Biochemist: The target is the RNA polymerase subunit sigma-54 from Noviherbaspirillum, possibly just one domain of it: MVNSLNIKFHNIPASEAVEAEIRKRAEKLSQISDRINRCDVTVETSGKHKHQGHEYEVRIDLTIPGAEIVLNRTHPNEDVYIAVRDAFDAAARKLKEHIHVQRGDVKAHEAHEAHEAPAE

The starting design is a minibinder of 85 residues: SYAYRLMKKILRILRKLMKDEESIRLLNKAEKRIKKAEGLENKELEKKLEKLEKRAEKLEEEFDEEEARSVFFNFVFAVEQRVPQ

Folding the sequences together gives this model.
């Protein structure tokens, strides 16, 4: 469950299709972690081409307890679906990695609490 | 118009492929815009729709869920961005 999902469109008109896809993928992120306090998504074009297709970039900023996971804009892509998909795939990977590190810290803390672990 | 005929064909295919309520709702909204755009002339849109039509036809023969989502999304997005209300 995402407590706050904020979607911004910069330099393109708002899109119900894009919002729906983002909301669906944000729900999938919530299945990885129920501690996401805020999810900020920005969809933007890198420029307007009169005789060429537009390129789209997506940025995601996740706020979780004690951390902020910021994913820079995806590589520009003429296919907005791919831009959204790739951004959320990257967010999912970073979120899973963050959770894995936390579980490793908890396991190491529980297993080796009688011995100091070096700070890294 | 050519764009109109392409949009009607793609819409027909996608209605056969997309089963969830949200997708159906978005297709219904796209259809309303399309119906008002019978005389639309837009060469850039035509080029995009030609690619989408070919992808949609292939999905009728070889269904793939991810490709179907991609074609659906790009179609509805194109209508939202390029077809006047």
């Amino acid at each position: 469950m995402v407590n706050s999902l904020n979607i911004k469109f910069h330099n393109i008109p708002a899109s119900e299709a894009v919002e729906a896809e983002i909301r669906k993928r944000a729900e999938k992120l919530s299945q990885i972690s129920d501690r996401i306090n805020r999810c900020d998504v920005t969809v933007e074009t890198s420029g307007k081409h009169k005789h060429q297709g537009h390129e789209y970039e997506v940025r995601i900023d996740l706020t979780i307890p004690g951390a902020e996971i910021v994913l820079n804009r995806t590589h520009p892509n003429e296919d907005v679906y791919i831009a959204v998909r790739d951004a959320f795939d990257a967010a999912a990977r970073k979120l899973k990695e963050h959770i894995h590190v936390q579980r490793g810290d908890v396991k190491a803390h529980e297993a080796h609490e009688a011995h100091e672990a070096p700070a890294e | 118009s050519y764009a109109y005929r392409l949009m009607k064909k793609i819409l027909r295919i996608l209605r056969k492929l997309m089963k969830d309520e949200e997708s159906i709702r978005l297709l219904n909204k796209a259809e309303k815009r399309i119906k008002k755009a019978e005389g639309l002339e837009n060469k850039e849109l035509e080029k995009k729709l030609e690619k989408l039509e070919k992808r949609a036809e292939k999905l009728e023969e070889e269904f793939d869920e991810e490709e179907a989502r991609s074609v659906f999304f790009n179609f509805v997005f194109a209508v939202e961005q390029r077809v006047p209300q």

Where do they meet?

Structural biologist: All the structures and binding outcomes here come from computation, and none is a measurement. The target offers a loop around Pro13 to Ser15, a helix bearing Glu16, Ala17, Val18, Ala20, Glu21 and Lys24, and a neighbouring surface with Tyr56, Asp79, Val80, Tyr81 and Arg85. The binder's fourth helix lies across this site, while its second helix meets the target's Glu16 and Ala20. Each round mutates the best binder so far, the parent sequence, and is compared with it.

Biochemist: Is Gln81→Ile expected to increase the binder's affinity?

Structural biologist: No, a decrease is expected. The binder's Gln81, on helix four, rests against the target's Pro13 and hydrogen-bonds to its backbone. Isoleucine keeps the packing but has no polar group to make that bond, which probably explains the loss.

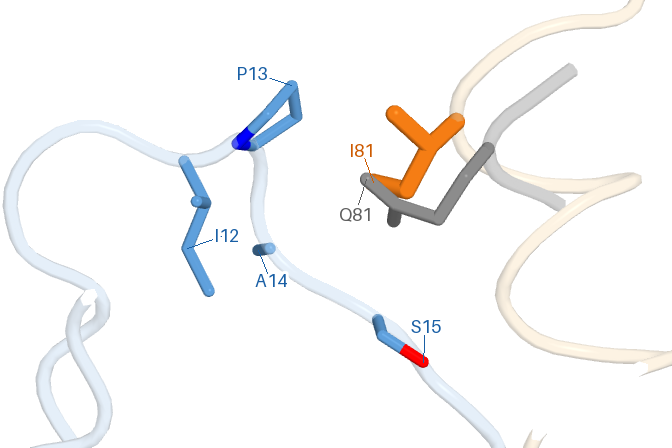
Gln81→Ile beside the target's Ile12 to Ser15, with the old side chain gray, the new one orange and target residues blue. Only one of the repeated predictions is pictured each time, with dashes for its possible hydrogen bonds; some don't hold up in repeat predictions, and the text doesn't count them.

Biochemist: Does Asn74→Tyr/Glu80→Gly strengthen the binder's hold?

Structural biologist: No, predicted binding gets far weaker. In the parent sequence, Asn74 hydrogen-bonds to the target's Asp79, and Glu80, also on helix four, bonds to the target's Ser15 and the backbone of Glu16 and Ala17. The mutant cannot be placed reliably, so its contacts are unknown. Glycine removes a side chain and tends to loosen helices, while tyrosine adds bulk, so either could be responsible.

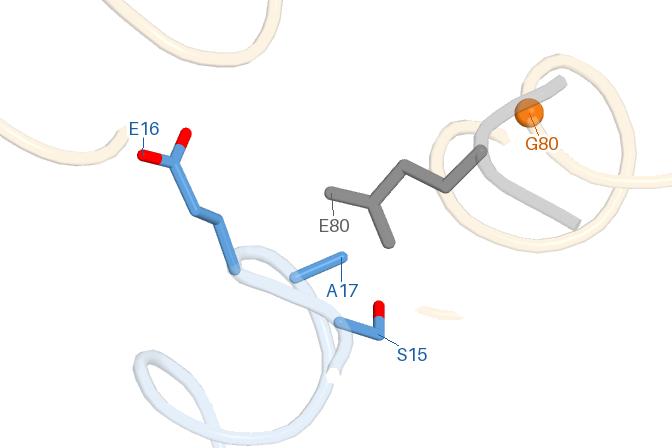
Glu80→Gly with the target's Ser15, Glu16 and Ala17.

Biochemist: Which direction does binding move with Arg25→Lys/Glu80→Met?

Structural biologist: Sharply downward, in the prediction. The binder's Arg25, on helix two, forms a salt bridge with the target's Glu16, but no trustworthy arrangement emerges for the mutant. Lysine retains the positive charge, whereas methionine cannot reproduce glutamate's hydrogen bonds. I therefore suspect position 80, although this round doesn't separate the mutations.

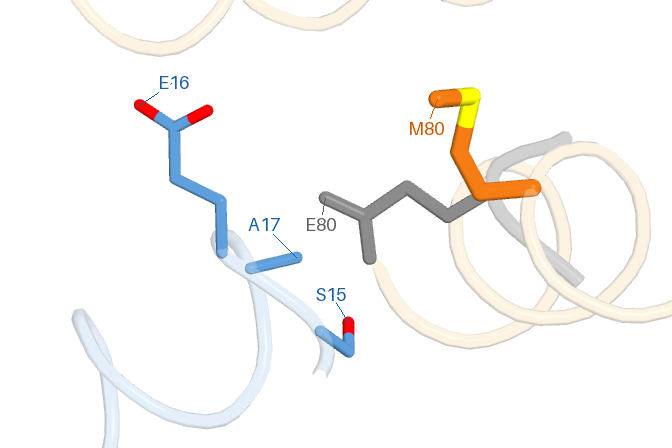
Glu80→Met with the target's Ser15, Glu16 and Ala17.

Biochemist: Would Phe77→Asn help or hurt the interaction?

Structural biologist: It is predicted to hurt a great deal. Phe77, on the binder's fourth helix, nestles among the target's Ser15, Val18, Tyr56 and Val80. Asparagine hydrogen-bonds to Tyr56 and still touches Val80, but loses the rest. The binder's Phe73 also leaves the target's Val18 and Val80, and its Glu80 loses the bond to the target's Ala17. A small polar group seems a poor substitute for a ring in this largely hydrophobic patch.

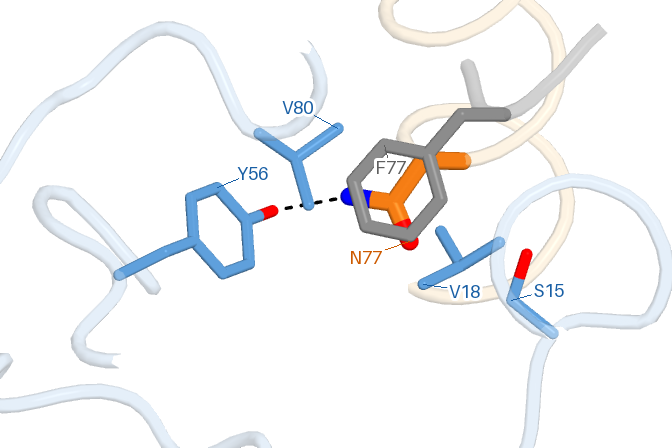
Phe77→Asn with the target's Ser15, Val18, Tyr56 and Val80.

Biochemist: After Arg69→Gln/Gln81→Tyr, does the binder attach better than before?

Structural biologist: No, it is modelled as attaching much less well. The binder's Arg69, on helix four, forms a salt bridge with the target's Glu21 and leans on the target's Tyr81. Glutamine keeps only the latter contact. At binder position 81, tyrosine gives up the target's Pro13, backbone bond included, and merely grazes His54. Both losses may contribute.

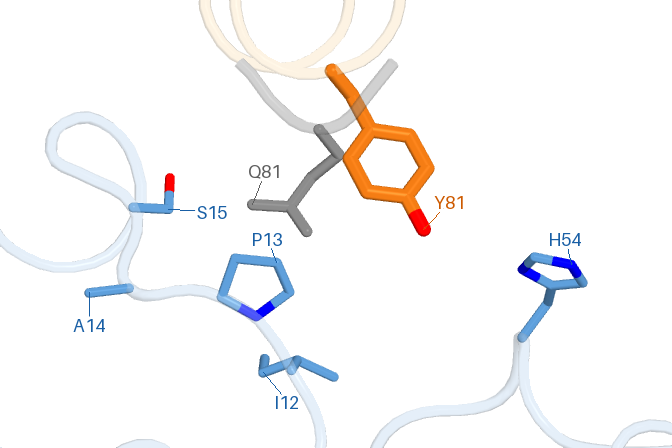
Gln81→Tyr with the target's Ile12 to Ser15 and His54.

Biochemist: Is Glu22→Trp expected to raise affinity?

Structural biologist: No, a large drop is expected. Glu22, on the binder's second helix, lies against the target's Ala20. Tryptophan keeps that contact and reaches the target's Arg23 too, so the contacts don't explain the drop. Perhaps such a bulky ring is hard to accommodate here.

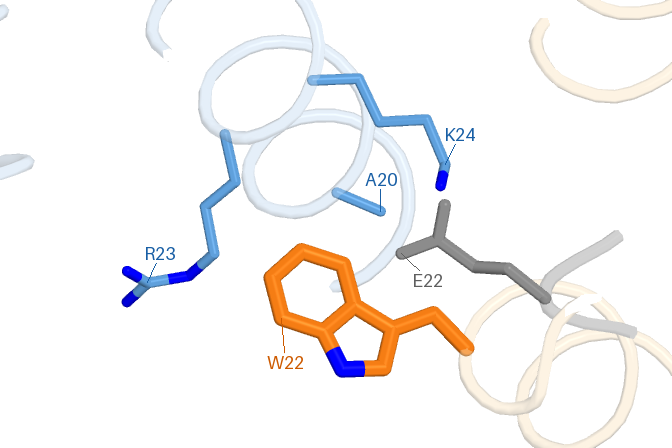
Glu22→Trp with the target's Ala20, Arg23 and Lys24.

Biochemist: Does Arg69→Glu tighten the hold on the target?

Structural biologist: No, computed binding stays roughly where it was. Arginine pairs with the target's Glu21 while sitting near its positive Lys24. Glutamate reverses this, pairing with Lys24 beside the negative Glu21. It also gains a hydrogen bond to the target's Tyr81, while the binder's Glu66 loses contact with that residue. The trades appear to cancel, and the mutation isn't kept.

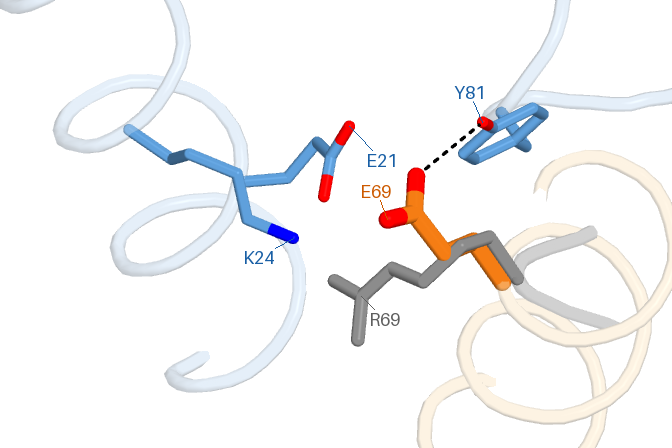
Arg69→Glu with the target's Glu21, Lys24 and Tyr81.

Biochemist: Which way does binding go with Phe77→Ala/Glu80→Leu?

Structural biologist: Steeply downward, according to the prediction. The mutant has no dependable bound position to inspect. Alanine lacks the ring that meets the target's Val18, Tyr56 and Val80, and leucine's side chain cannot hydrogen-bond to the target's Ser15 or nearby backbone. Both probably matter, in unknown shares.

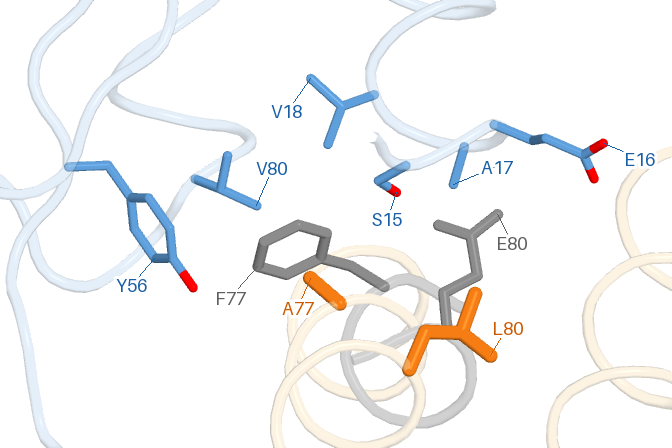
Phe77→Ala/Glu80→Leu with the target's Ser15 to Val18, Tyr56 and Val80.

Biochemist: Would Glu66→Phe help or hurt?

Structural biologist: Neither, really, as modelled. Glu66, on the binder's fourth helix, hydrogen-bonds to the target's Tyr81 and forms a salt bridge with its Arg85. Phenylalanine lies against both, so packing plausibly makes up for the lost polar bonds. The starting design remains the parent sequence.

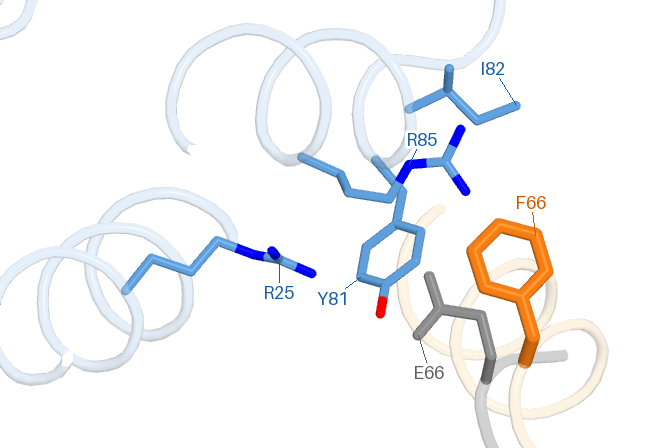
Glu66→Phe with the target's Arg25, Tyr81, Ile82 and Arg85.

Biochemist: Does the binder attach better after Glu80→Asn?

Structural biologist: No, it is predicted to attach less well. Asparagine bonds to the backbone of the target's Ala14, abandoning Ser15, Glu16 and Ala17, and the binder's Lys29 stops packing against that Glu16. The first turn of a helix exposes backbone NH groups that welcome a carboxylate. That may be why glutamate suits this spot despite the target's negative Glu16 nearby, and why a shorter, neutral side chain does worse.

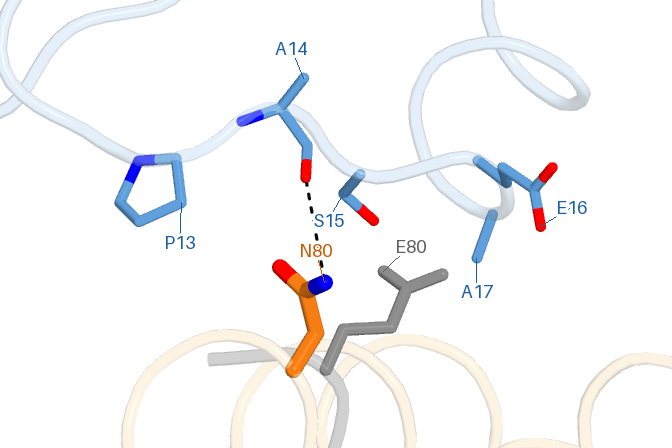
Glu80→Asn with the target's Pro13 to Ala17.

Biochemist: Should we expect higher affinity from Phe73→Tyr?

Structural biologist: Yes, an increase is expected, and this becomes the parent sequence. Phe73, on the binder's fourth helix, contacts the target's Ala17, Val18, Glu21, Val80 and Tyr81. Tyrosine keeps all but the valines, while Glu44, on the binder's third helix, gains packing and a hydrogen bond with the target's His54. The hydroxyl may steer the ring away from the hydrophobic valines and let the binder settle differently.

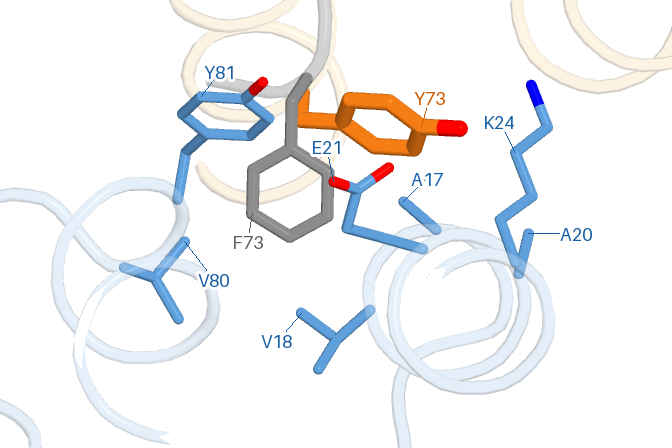
Phe73→Tyr with target residues including Ala17, Val18, Glu21, Val80 and Tyr81.

Biochemist: Does Glu53→Leu/Tyr73→Val strengthen binding?

Structural biologist: Yes, predicted binding strengthens, and both mutations enter the parent sequence. Valine touches the target's Glu21 and Tyr81 but no longer Ala17. The binder's Leu26 also leaves that alanine, and its Glu44 loses its hold on the target's His54. Binder position 53, on helix three, has no lasting target contact before or after. The contacts therefore don't explain the gain. Leucine might stabilize the binder, or valine might fit more easily, but neither can be credited alone.

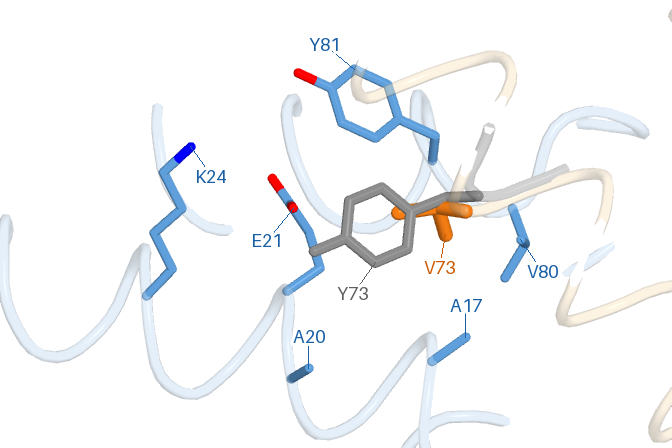
Tyr73→Val with target residues including Ala17, Glu21, Val80 and Tyr81.

Biochemist: Where does binding move with Glu22→Asp/Glu44→Arg?

Structural biologist: Nowhere; the prediction stays flat. The shorter aspartate loses the target's Ala20. The binder's Glu44 now only skims the target's His51, Gln52 and His54, and arginine there hydrogen-bonds to the His51 backbone. These changes may offset each other, or both may matter little. Neither is carried forward.

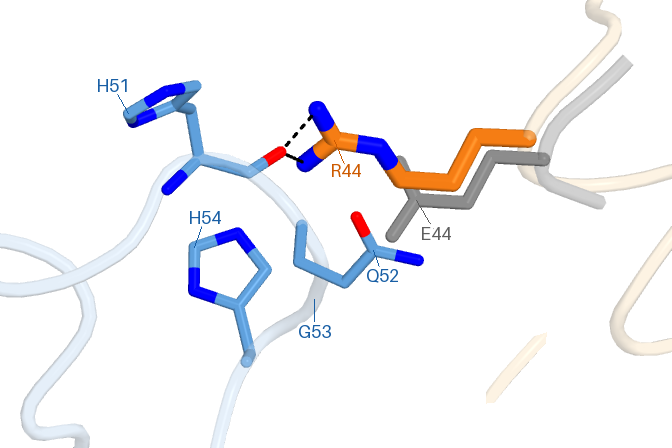
Glu44→Arg with the target's His51 to His54.

Biochemist: Would Glu22→Thr help or hurt the interaction?

Structural biologist: Neither, by the prediction. Threonine only brushes the target's Ala20, where glutamate rests against it. Together with the aspartate result, this suggests that the contact contributes little and that smaller polar residues are tolerated.

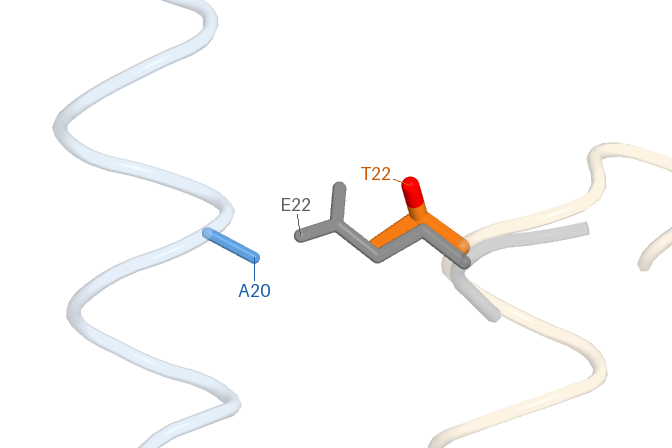
Glu22→Thr with the target's Ala20.

Biochemist: With Leu26→Ala/Val73→Phe, does the binder attach better?

Structural biologist: No, its computed attachment is far poorer. Phenylalanine regains the target's Ala17, Val18 and Val80, but alanine loses leucine's packing against the target's Glu16. Also on helix two, the binder's Glu22 leaves the target's Ala20, and its Arg25 loses the salt bridge to Glu16. That helix seems to lose its grip, whether through the smaller alanine, the returning ring or both.

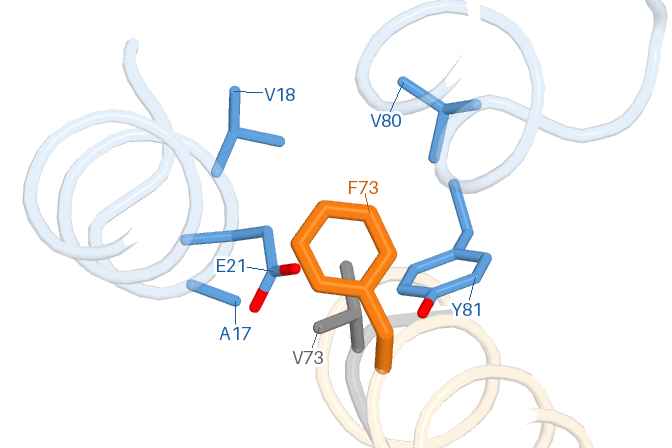
Val73→Phe with the target's Ala17, Val18, Glu21, Val80 and Tyr81.

Biochemist: Is Lys48→Tyr expected to increase affinity?

Structural biologist: No change is expected. From the binder's third helix, lysine and tyrosine alike make only glancing contact with the target's Glu78, probably too little for either charge or ring to matter.

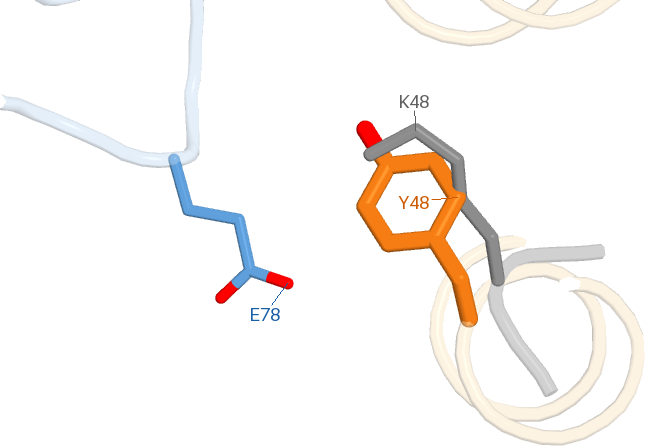
Lys48→Tyr with the target's Glu78.

Biochemist: Does Glu60→Gln/Arg69→Glu give a stronger hold?

Structural biologist: No, modelled binding stays about level. Binder position 60, on helix three, makes no persistent target contact either way. Glutamate at 69 again swaps the salt bridge from the target's Glu21 to Lys24 and stays against Tyr81. The binder's Glu22 and Val73 lose the target's Ala20 and Glu21, respectively, apparently at little cost. The parent sequence stands.

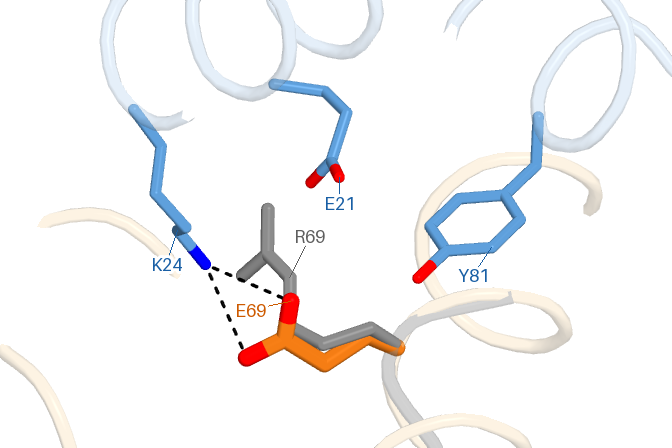
Arg69→Glu beside the target's Glu21, Lys24 and Tyr81.

Biochemist: Which design comes out best overall?

Structural biologist: The one carrying Glu53→Leu/Phe73→Val relative to the start, with position 73 reached by way of tyrosine. It is predicted to bind far better than the starting design, and its interface is modelled with confidence. Its sequence is: SYAYRLMKKILRILRKLMKDEESIRLLNKAEKRIKKAEGLENKELEKKLEKLLKRAEKLEEEFDEEEARSVFVNFVFAVEQRVPQ

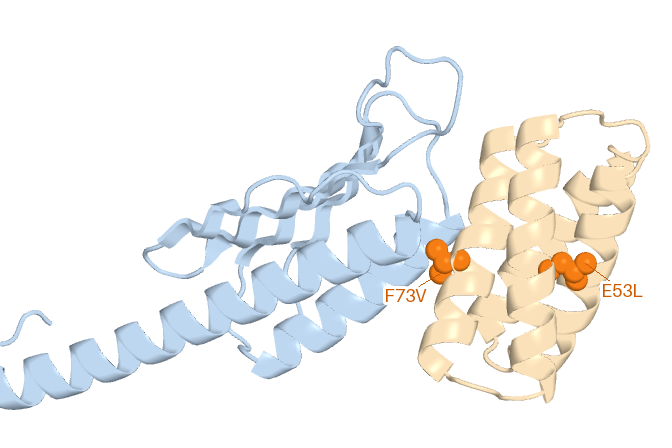
The final complex, with the target pale blue, the binder pale orange and the Glu53→Leu/Phe73→Val side chains as orange spheres.

Biochemist: So what does this target want from a binder?

Structural biologist: The predictions favor a fourth helix that combines hydrophobic packing with well-placed hydrogen bonds. The binder's Phe77 supplies a ring for the target's Val18, Tyr56 and Val80. Its Glu80 offers a carboxylate to the target's Ser15 and the adjoining helix backbone, and its Gln81 an amide to the backbone of the target's Pro13. The best design also engages the target's Asp79 through binder Asn74 and Arg55, and the target's Glu16 through binder Arg25, Leu26 and Lys29, though none of these is tested alone.

At binder position 73, the predictions prefer tyrosine to phenylalanine, and valine together with Leu53 over that, so more contact is not automatically better. They tolerate either charge at 69, glutamate or phenylalanine at 66, and small polar residues at 22. They argue against tryptophan at 22, shrinking Phe77, giving up the hydrogen bonds at 80 and 81, and trimming Leu26 while restoring Phe73.